The binder covers a largely hydrophobic surface on an SRPBCC family protein, formed by a helical stretch and neighboring loops and strands, with arginines along one edge. Every structure and binding outcome here comes from computation, and nothing has been measured.

Target sequence, possibly a single domain of the protein: MATPRSCHAEASVWLSLAPDNAWDVVMDWDRQSRWMLFTRVWATANGGTGIGGGVAARTSVGGVGFTDHMVITHWDPPRECTVKHLGKIVRGTGTFAIEPASSTAASSAPAGSGFTWSEDVVPPFGRVGVFVWPVVRPVFEAMMRISLRRLVREVGA

Starting design, an 83-residue minibinder: SIRDYIEEELTSVYDELVGDPDMSKSEIAEAYESLAEIFGALGELAASDDFDEDDEDFVVESLELSGEAYSIAEEKLEELESQ

The predicted pose of the binder on its target:
Amino acid sequence: MATPRSCHAEASVWLSLAPDNAWDVVMDWDRQSRWMLFTRVWATANGGTGIGGGVAARTSVGGVGFTDHMVITHWDPPRECTVKHLGKIVRGTGTFAIEPASSTAASSAPAGSGFTWSEDVVPPFGRVGVFVWPVVRPVFEAMMRISLRRLVREVGA
Amino acid sequence: SIRDYIEEELTSVYDELVGDPDMSKSEIAEAYESLAEIFGALGELAASDDFDEDDEDFVVESLELSGEAYSIAEEKLEELESQ
């Protein structure tokens, strides 16, 4: 019998920013607190940059919350950052990926970047977590999508 | 509509949690079940093809109220167990 190893969630948005500028915005962890729903984010080690950099996030909805500690395991500006979740509640990896509007087109293409936020997480509480994931995933992905819409408003305002 | 369902059920659960000082453990358990059903309905709404900015605001507000309702339920359960 196959055992689920992780559950996937992702959301994408288009930003009217060149890749380097999009990177600066999304990797500003303090600024992430403005657009990521119910979440405050801050650097905990090495300024939150580079492999081994530390990041923490506090997610709280109506007084129910937890703090998630992460370490950067992949750092490829301006394209990709992967973090590993170090906590007991959220386990797995999160990835922030930026794709240029066209990496093969001449610079005459409109300025812009595709931004994808994805999570590959092991549900907490073993089999109970896996059992409830179908209920949790739609809301989690909705929160991710709404957060990315707030990011678009944050950068376009 | 699914928004009407969510609003009606969430208001009902929230008002009971806020307004009833003598909820039993079984009534608190029912509140948790209702919050779980509301959570699922929010996911269904958020996945709809015609999801728009008004729906976005509704989902954010409903999630915050759901979390507050959950916190109140946790406090009530903790008080019952400490008595």
């Amino acid at each position: 019998m196959a055992t689920p190893r992780s559950c996937h969630a992702e959301a994408s948005v288009w930003l009217s920013l060149a890749p380097d500028n999009a990177w600066d915005v999304v990797m500003d962890w303090d600024r992430q607190s403005r657009w990521m729903l119910f979440t405050r984010v801050w650097a905990t080690a090495n300024g939150g940059t580079g492999i081994g950099g530390g990041v923490a996030a506090r997610t709280s909805v109506g007084g129910v919350g937890f703090t998630d500690h992460m370490v950067i395991t992949h750092w490829d500006p301006p394209r990709e950052c992967t973090v590993k979740h170090l906590g007991k509640i959220v386990r797995g990896t999160g990835t922030f990926a930026i794709e240029p509007a066209s990496s093969t087109a001449a610079s005459s293409a409109p300025a812009g970047s595709g931004f994808t936020w994805s999570e590959d997480v092991v549900p907490p509480f073993g089999r109970v977590g896996v059992f409830v994931w179908p209920v949790v995933r739609p809301v989690f992905e909705a929160m991710m999508r709404i957060s990315l819409r707030r990011l678009v408003r944050e950068v376009g305002a | 509509s699914i928004r009407d369902y969510i609003e009606e059920e969430l208001t009902s659960v929230y008002d009971e949690l806020v307004g009833d000082p003598d909820m039993s453990k079984s009534e608190i358990a029912e509140a948790y079940e209702s919050l779980a059903e509301i959570f699922g309905a929010l996911g269904e709404l958020a996945a709809s093809d015609d999801f728009d900015e008004d729906d976005e605001d509704f989902v954010v507000e409903s999630l915050e109220l759901s979390g507050e309702a959950y916190s109140i339920a946790e406090e009530k359960l903790e008080e019952l167990e400490s008595q």

At the start, binder helix 2 rests F39 on target V135 and V139, and A46 on target A142. From helix 3, V59, V60 and L63 together cover target L37, F38, V139, M143 and I146, while binder E53 and E56 form salt bridges with target R153. Further along, binder E68 and S71 hydrogen bond to the backbone of target G62, and binder Y70 lies against target V64. Each round applies mutations to the current lead, the best binder design so far.

## Round 1: A46L/D52N

Introduced into the binder, A46L/D52N gives a predicted affinity that is severely compromised. In the starting design, A46 sits against target A142 and loop residue D52 grazes target R149. The variant has no reliable placement on the target. Leucine may be too bulky for position 46, although its effect cannot be separated from the lost charge at 52. Neither mutation is kept.

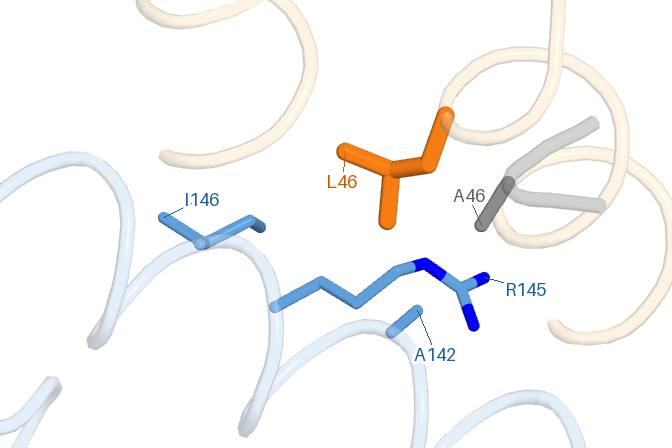
A46L is shown with target A142, R145 and I146, with the old side chain gray, the new one orange and the target residues blue. In every panel, a dashed line is a polar contact in that particular model; the text goes by what most predictions agree on, which may be fewer bonds.

## Round 2: Y32L

Taken alone, the Y32L variant is predicted to bind far less tightly than the current lead. Binder Y32, in helix 2, makes no consistent contact with the target, yet with leucine there the binding arrangement becomes uncertain. The contacts do not explain this, and the starting design stays.

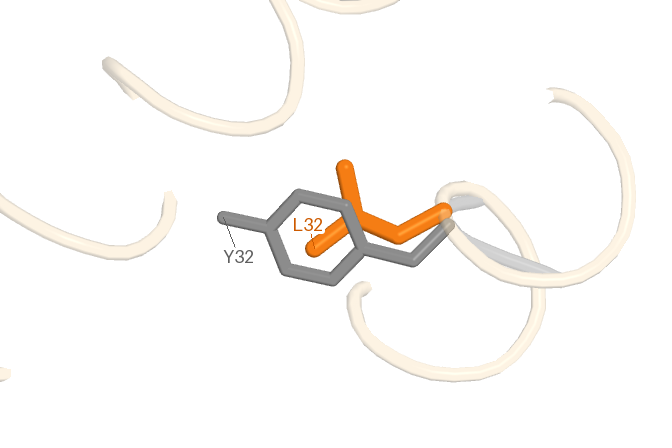
Y32L is overlaid on the earlier design's pose, with no target residue near enough to draw.

## Round 3: A36I/A46Q/E64Q

For the A36I/A46Q/E64Q variant, modelled binding deteriorates sharply. Beforehand, binder A36 brushes target V135, binder A46 meets target A142, and binder E64 lightly touches target F38, V61 and G62. Afterward, no dependable complex emerges. Enlarging two alanines on helix 2 could hold it away from the target, but no single mutation can be blamed. All three are dropped.

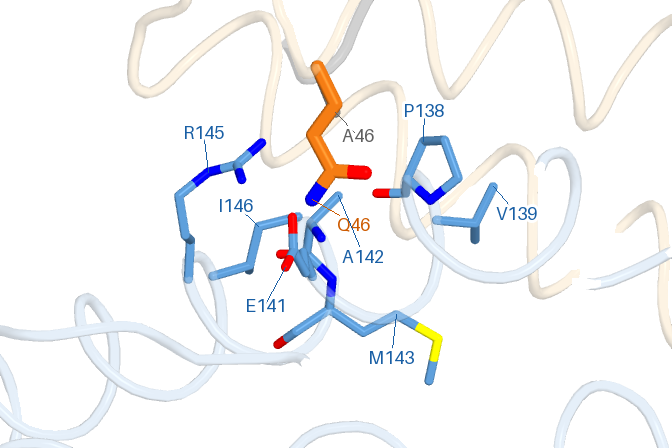
A46Q is overlaid on the earlier design's pose, among target residues including A142, R145 and I146.

## Round 4: Y32L/G43A/E68K

Prediction places Y32L/G43A/E68K above the current lead. In binder helix 2, G43 only skims target P138 and V139, whereas A43 settles against P138. Binder K68 keeps the backbone hydrogen bond to target G62, which needs no particular side chain. Binder L32 has no regular partner, and L63 loses its contact with target V139.

Alanine adds a small hydrophobic contact and favors a helix more than glycine does, so it is a plausible contributor, though it is not isolated here. Y32L, so costly alone, evidently depends on its context. This variant becomes the current lead.

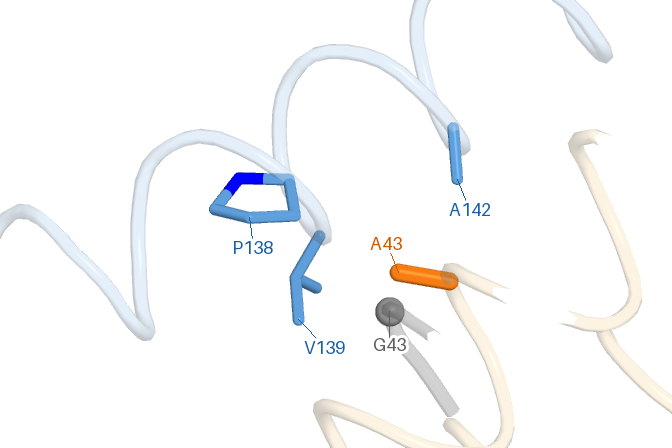
G43A is shown beside target P138, V139 and A142.

## Round 5: V60L/E64H/K68S

With V60L/E64H/K68S in the binder, computed affinity falls steeply. All three sites are on helix 3: V60 nestles among target L37, F38 and I146, E64 lies at the edge of target F38, V61 and G62, and K68 bonds to target G62. The variant cannot be placed with confidence. Leucine might fit the valine's niche poorly, but the other mutations could matter as much. The round 4 design stays.

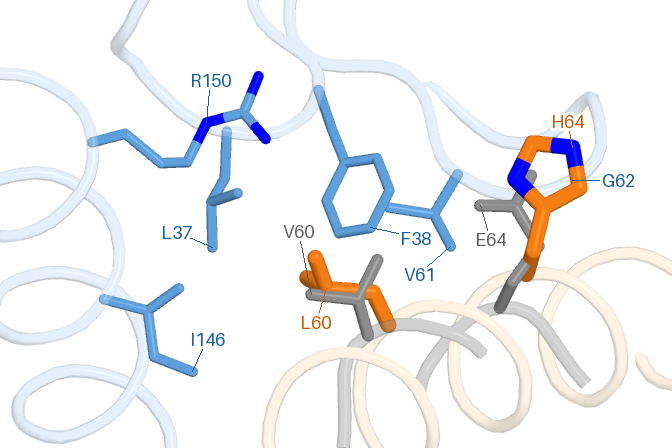
V60L and E64H are shown with target L37, F38, V61, G62, I146 and R150.

## Round 6: A47L/F51W/E53D

The A47L/F51W/E53D variant is expected to bind much less tightly than the current lead. Before mutation, binder A47 just reaches target R145, loop residue F51 lies on target I146 and R149, and binder E53 pairs with target R153. No clear binding mode remains. Extra bulk at 47 and 51, or an acid too short to reach the arginine, could each be responsible. The set is discarded.

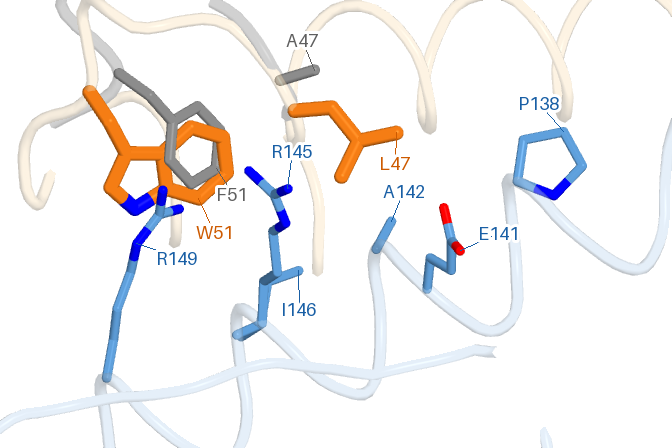
F51W and A47L are shown near target A142, R145, I146 and R149.

## Round 7: A43I

For the A43I variant, predicted binding deteriorates greatly. Binder A43 fits against target P138, and with isoleucine the model finds no convincing complex. The likely reading is that the gap between the helices admits a methyl group but not a larger, branched side chain. Alanine is retained.

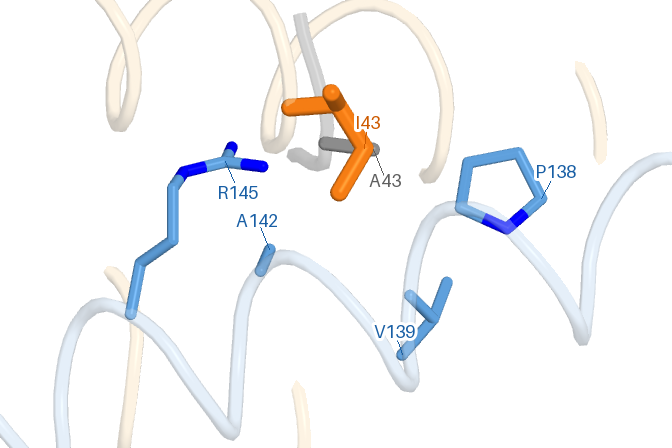
A43I is shown with target P138, V139, A142 and R145.

## Round 8: D52V

Modelling places D52V far below the current lead. Binder D52 has only a glancing contact with target R149, but the valine variant loses any well-defined position on the target. So slight a contact hardly explains the drop. Aspartate may support the loop's shape or complement the nearby positive charge, and it stays in the design.

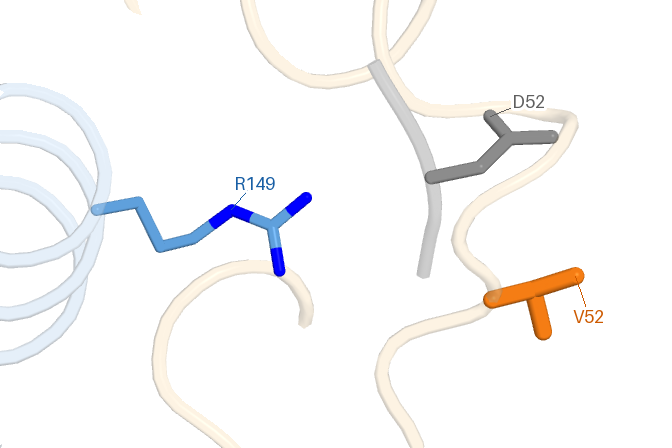
D52V is overlaid on the earlier design's pose next to target R149.

## Round 9: A46S

Introduced into the binder, A46S gives a predicted affinity that is improved. Serine preserves the alanine's contact with target A142 and adds a hydrogen bond to target R145. As the only mutation, it earns the credit, probably because a hydroxyl offers the arginine a polar partner with little extra bulk. A46S joins the current lead.

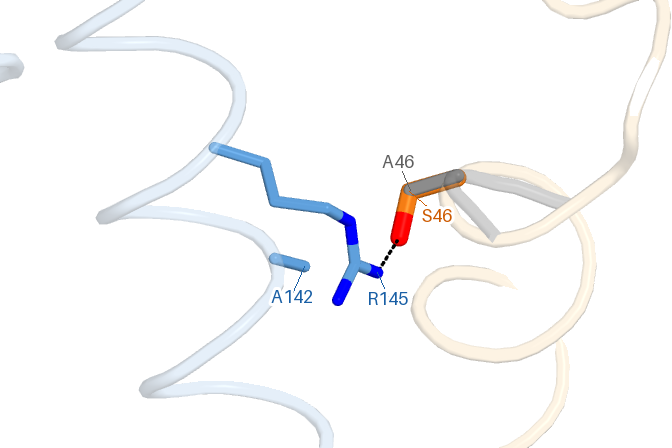
A46S is shown with target A142 and R145.

## Round 10: F51D/L63V/S71Y

The F51D/L63V/S71Y variant is modelled as binding far less tightly than the current lead. Going in, binder F51 covers target I146 and R149, binder L63 leans on target F38, and binder S71 grazes target G62 and V64. The variant's placement is unresolved. Stripping hydrophobic surface from 51 and 63 is a plausible cause, as is crowding by tyrosine at 71. None is carried forward.

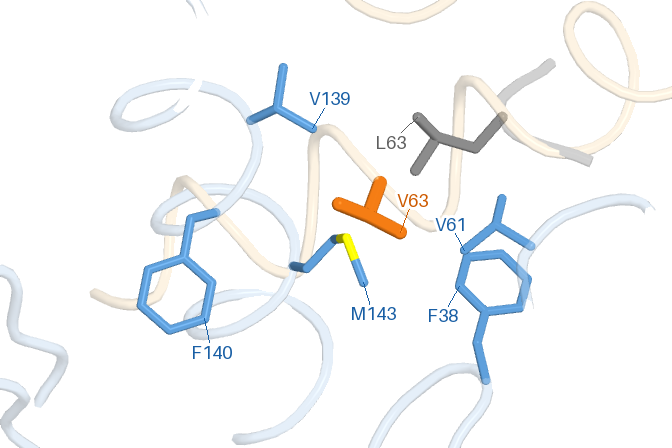
L63V is overlaid on the earlier design's pose with target F38, V61, V139, F140 and M143.

## Round 11: S66A/S71G

For the S66A/S71G variant, computed binding improves. Neither helix 3 site does much directly: position 66 has no lasting target contact before or after, and G71 retains only a faint touch on target V64. Elsewhere, binder A29 gains target F131 and binder L32 gains target V128 and F131, while binder K68 gives up its backbone hydrogen bond to target G62.

The pair may let the binder settle differently, bringing helix 2 onto this hydrophobic patch. Their separate roles are unknown, and both enter the current lead.

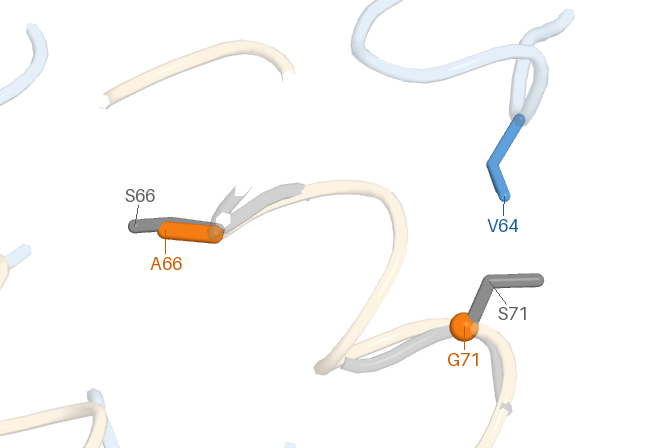
S71G and S66A are shown with target V64, the old binder overlaid on the new pose.

## Round 12: E44A/S46A

Prediction ranks E44A/S46A below the current lead. Binder position 44 has no consistent target partner in either form. At 46, alanine rests on target A142 but cannot hydrogen bond to target R145. Binder A29 and L32 also leave the target's V128 and F131 patch. This agrees with round 9 on the value of the hydroxyl, although E44A may contribute. The round 11 design stays.

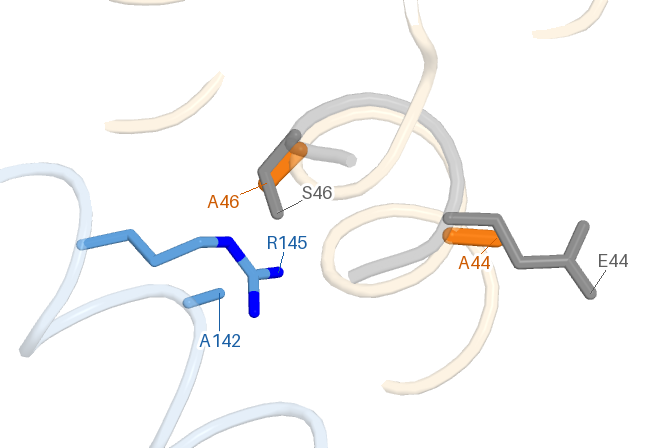
S46A and E44A are shown with target A142 and R145.

## Round 13: V60I/E64Y

Introducing V60I/E64Y compromises the expected affinity. Binder I60 meets target L37, F38 and I146 just as valine does, while binder Y64 lies on target G62 instead of F38, the glutamate's partner. Binder A43 gains a backbone hydrogen bond to target R145 but loses target V139, and binder A29 loses target F131. Larger residues on helix 3 may be shifting helix 2. Both mutations are dropped.

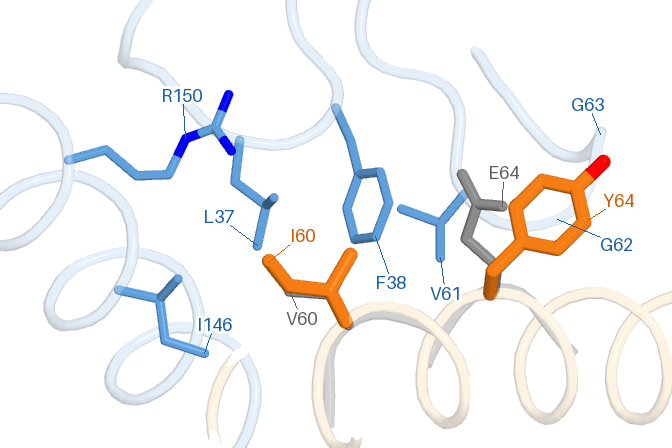
V60I and E64Y are shown among target residues including L37, F38, G62 and I146.

## Round 14: L32Y/A43G/S48G

The L32Y/A43G/S48G variant is predicted to bind less tightly than the current lead. Binder Y32 lacks the leucine's contacts with target V128 and F131. Binder G43 only brushes target P138, A142 and R145, where alanine sits firmly on P138 and V139. Loop position 48 has no steady partner either way.

Binder A36 and L63 pick up target V135 and V139 respectively, but binder A29 loses target F131, and binder Y70 loses target V128 and V132. The result suggests that L32, A43 or both are useful in this setting, so the current lead stands.

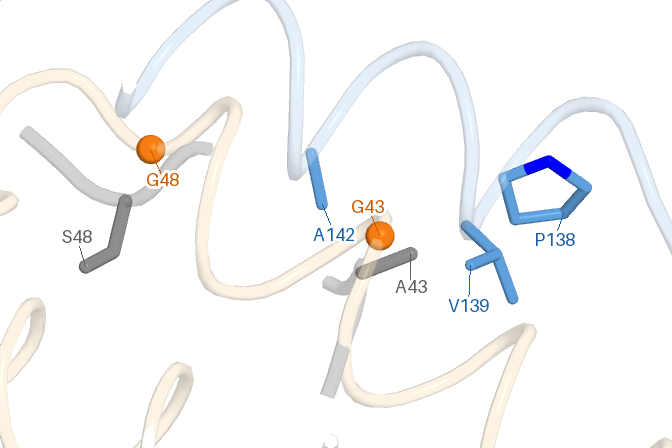
A43G and S48G are shown with target P138, V139 and A142.

## Round 15: I38L

For the I38L variant, modelled binding persists about unchanged. Neither isoleucine nor leucine at binder position 38, in helix 2, engages the target consistently. A swap between similar hydrophobic residues presumably leaves the binding face alone. The current lead keeps I38.

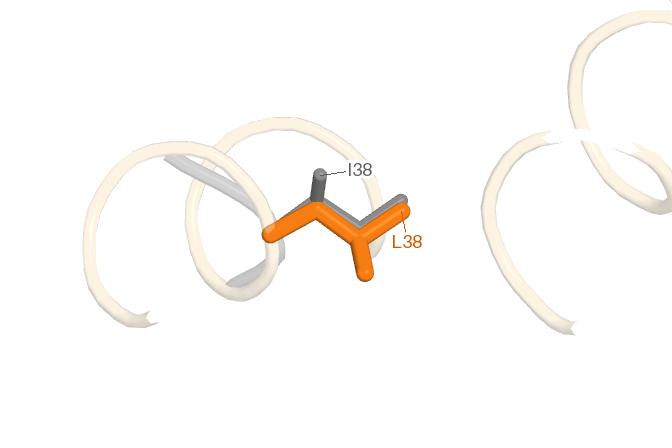
I38L is shown with no target residue close enough to draw.

## Round 16: E56L/Y70I/E78F

Computation places E56L/Y70I/E78F far below the current lead. On binder helix 3, E56 lies against target I146 and forms salt bridges with R149, R150 and R153. Binder Y70 covers target V128 and V132, and binder E78 just reaches target R127. The variant yields no trustworthy complex. Leucine cannot pair with arginines, making E56L a likely cause, but the other mutations are not ruled out. All are discarded.

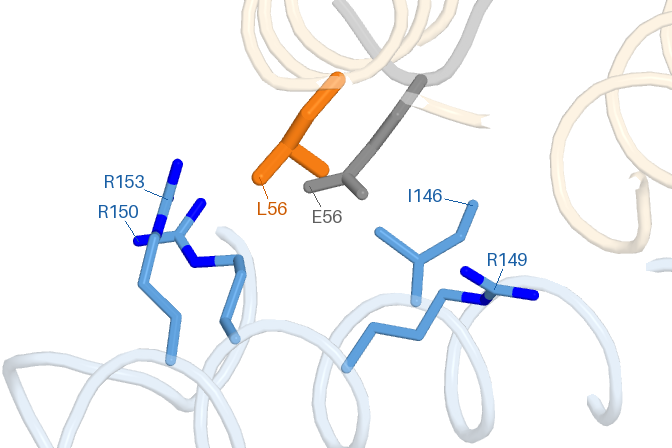
E56L is shown with target I146, R149, R150 and R153.

## Round 17: F51W/L63V

Introduced together, F51W/L63V give a much weaker predicted affinity. Binder W51 still lies on target I146 and R149, and binder V63 keeps target F38 while adding M143. The losses are on helix 2, where A29 and L32 leave target F131 and F39 leaves target V135. Altered side-chain shapes may reseat the binder even though local contacts survive. Neither mutation is isolated, and neither is kept.

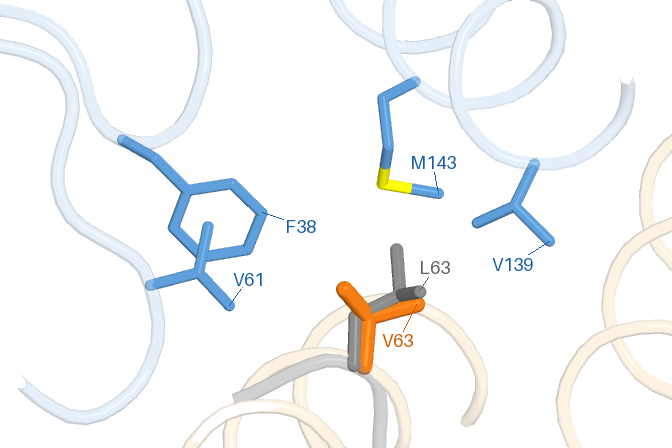
L63V is shown with target F38, V61, V139 and M143.

## Round 18: A43Y

Taken alone, the A43Y variant is expected to bind far less tightly than the current lead. Tyrosine keeps target P138 but trades V139 for E141. Binder E56 gains packing against target R149, while binder A29 loses target F131, and binder L32 and Y70 lose target V128. As with isoleucine, the side chain seems too large, here apparently disturbing distant contacts. A43 stays.

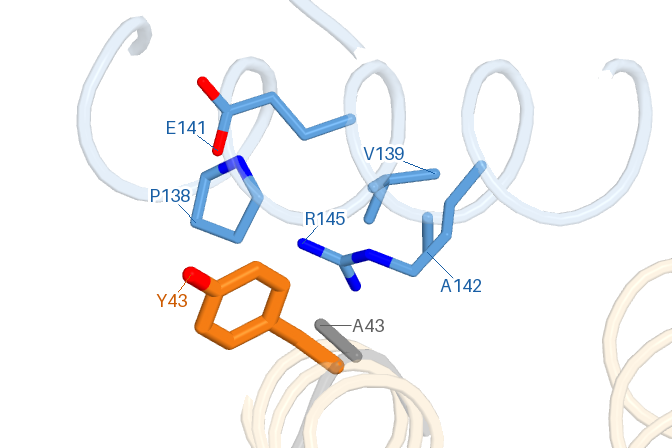
A43Y is shown with target P138, V139, E141, A142 and R145.

## The resulting design

The best design is the one from round 11, carrying Y32L/G43A/A46S/S66A/E68K/S71G. Its predicted binding is far better than that of the start, and its interface is modelled with confidence.

Final sequence: SIRDYIEEELTSVYDELVGDPDMSKSEIAEALESLAEIFGALAELSASDDFDEDDEDFVVESLELAGKAYGIAEEKLEELESQ

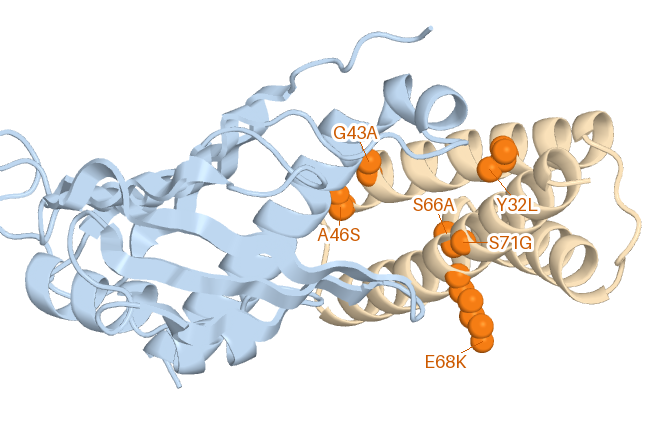
The whole final complex is shown with the target pale blue, the binder pale orange and side chains that differ from the start as orange spheres.

## What the predictions favor

The predictions favor a hydrophobic center, with binder F39 on target V132, V135 and V139, and binder V59, V60 and L63 over target L37, F38 and I146. Binder A29, L32 and Y70 extend this onto target V128, F131 and V132, although leucine at 32 is favored only alongside other mutations. Contact between binder A29 and target F131 disappears in several lower-ranked variants.

Where helix 2 passes close to the target, small side chains do best: alanine at 43 against target P138 and V139, and serine at 46 to hydrogen bond with target R145. At the target's R149, R150 and R153, the favored binder has phenylalanine at 51, aspartate at 52 and glutamates at 53 and 56.

The clearest things to avoid are bulk at binder position 43 and valine in place of D52. Combined mutations also argue, less directly, against large residues at 46, shortening or removing the acids at 53 and 56, and resizing F51, V60 or L63.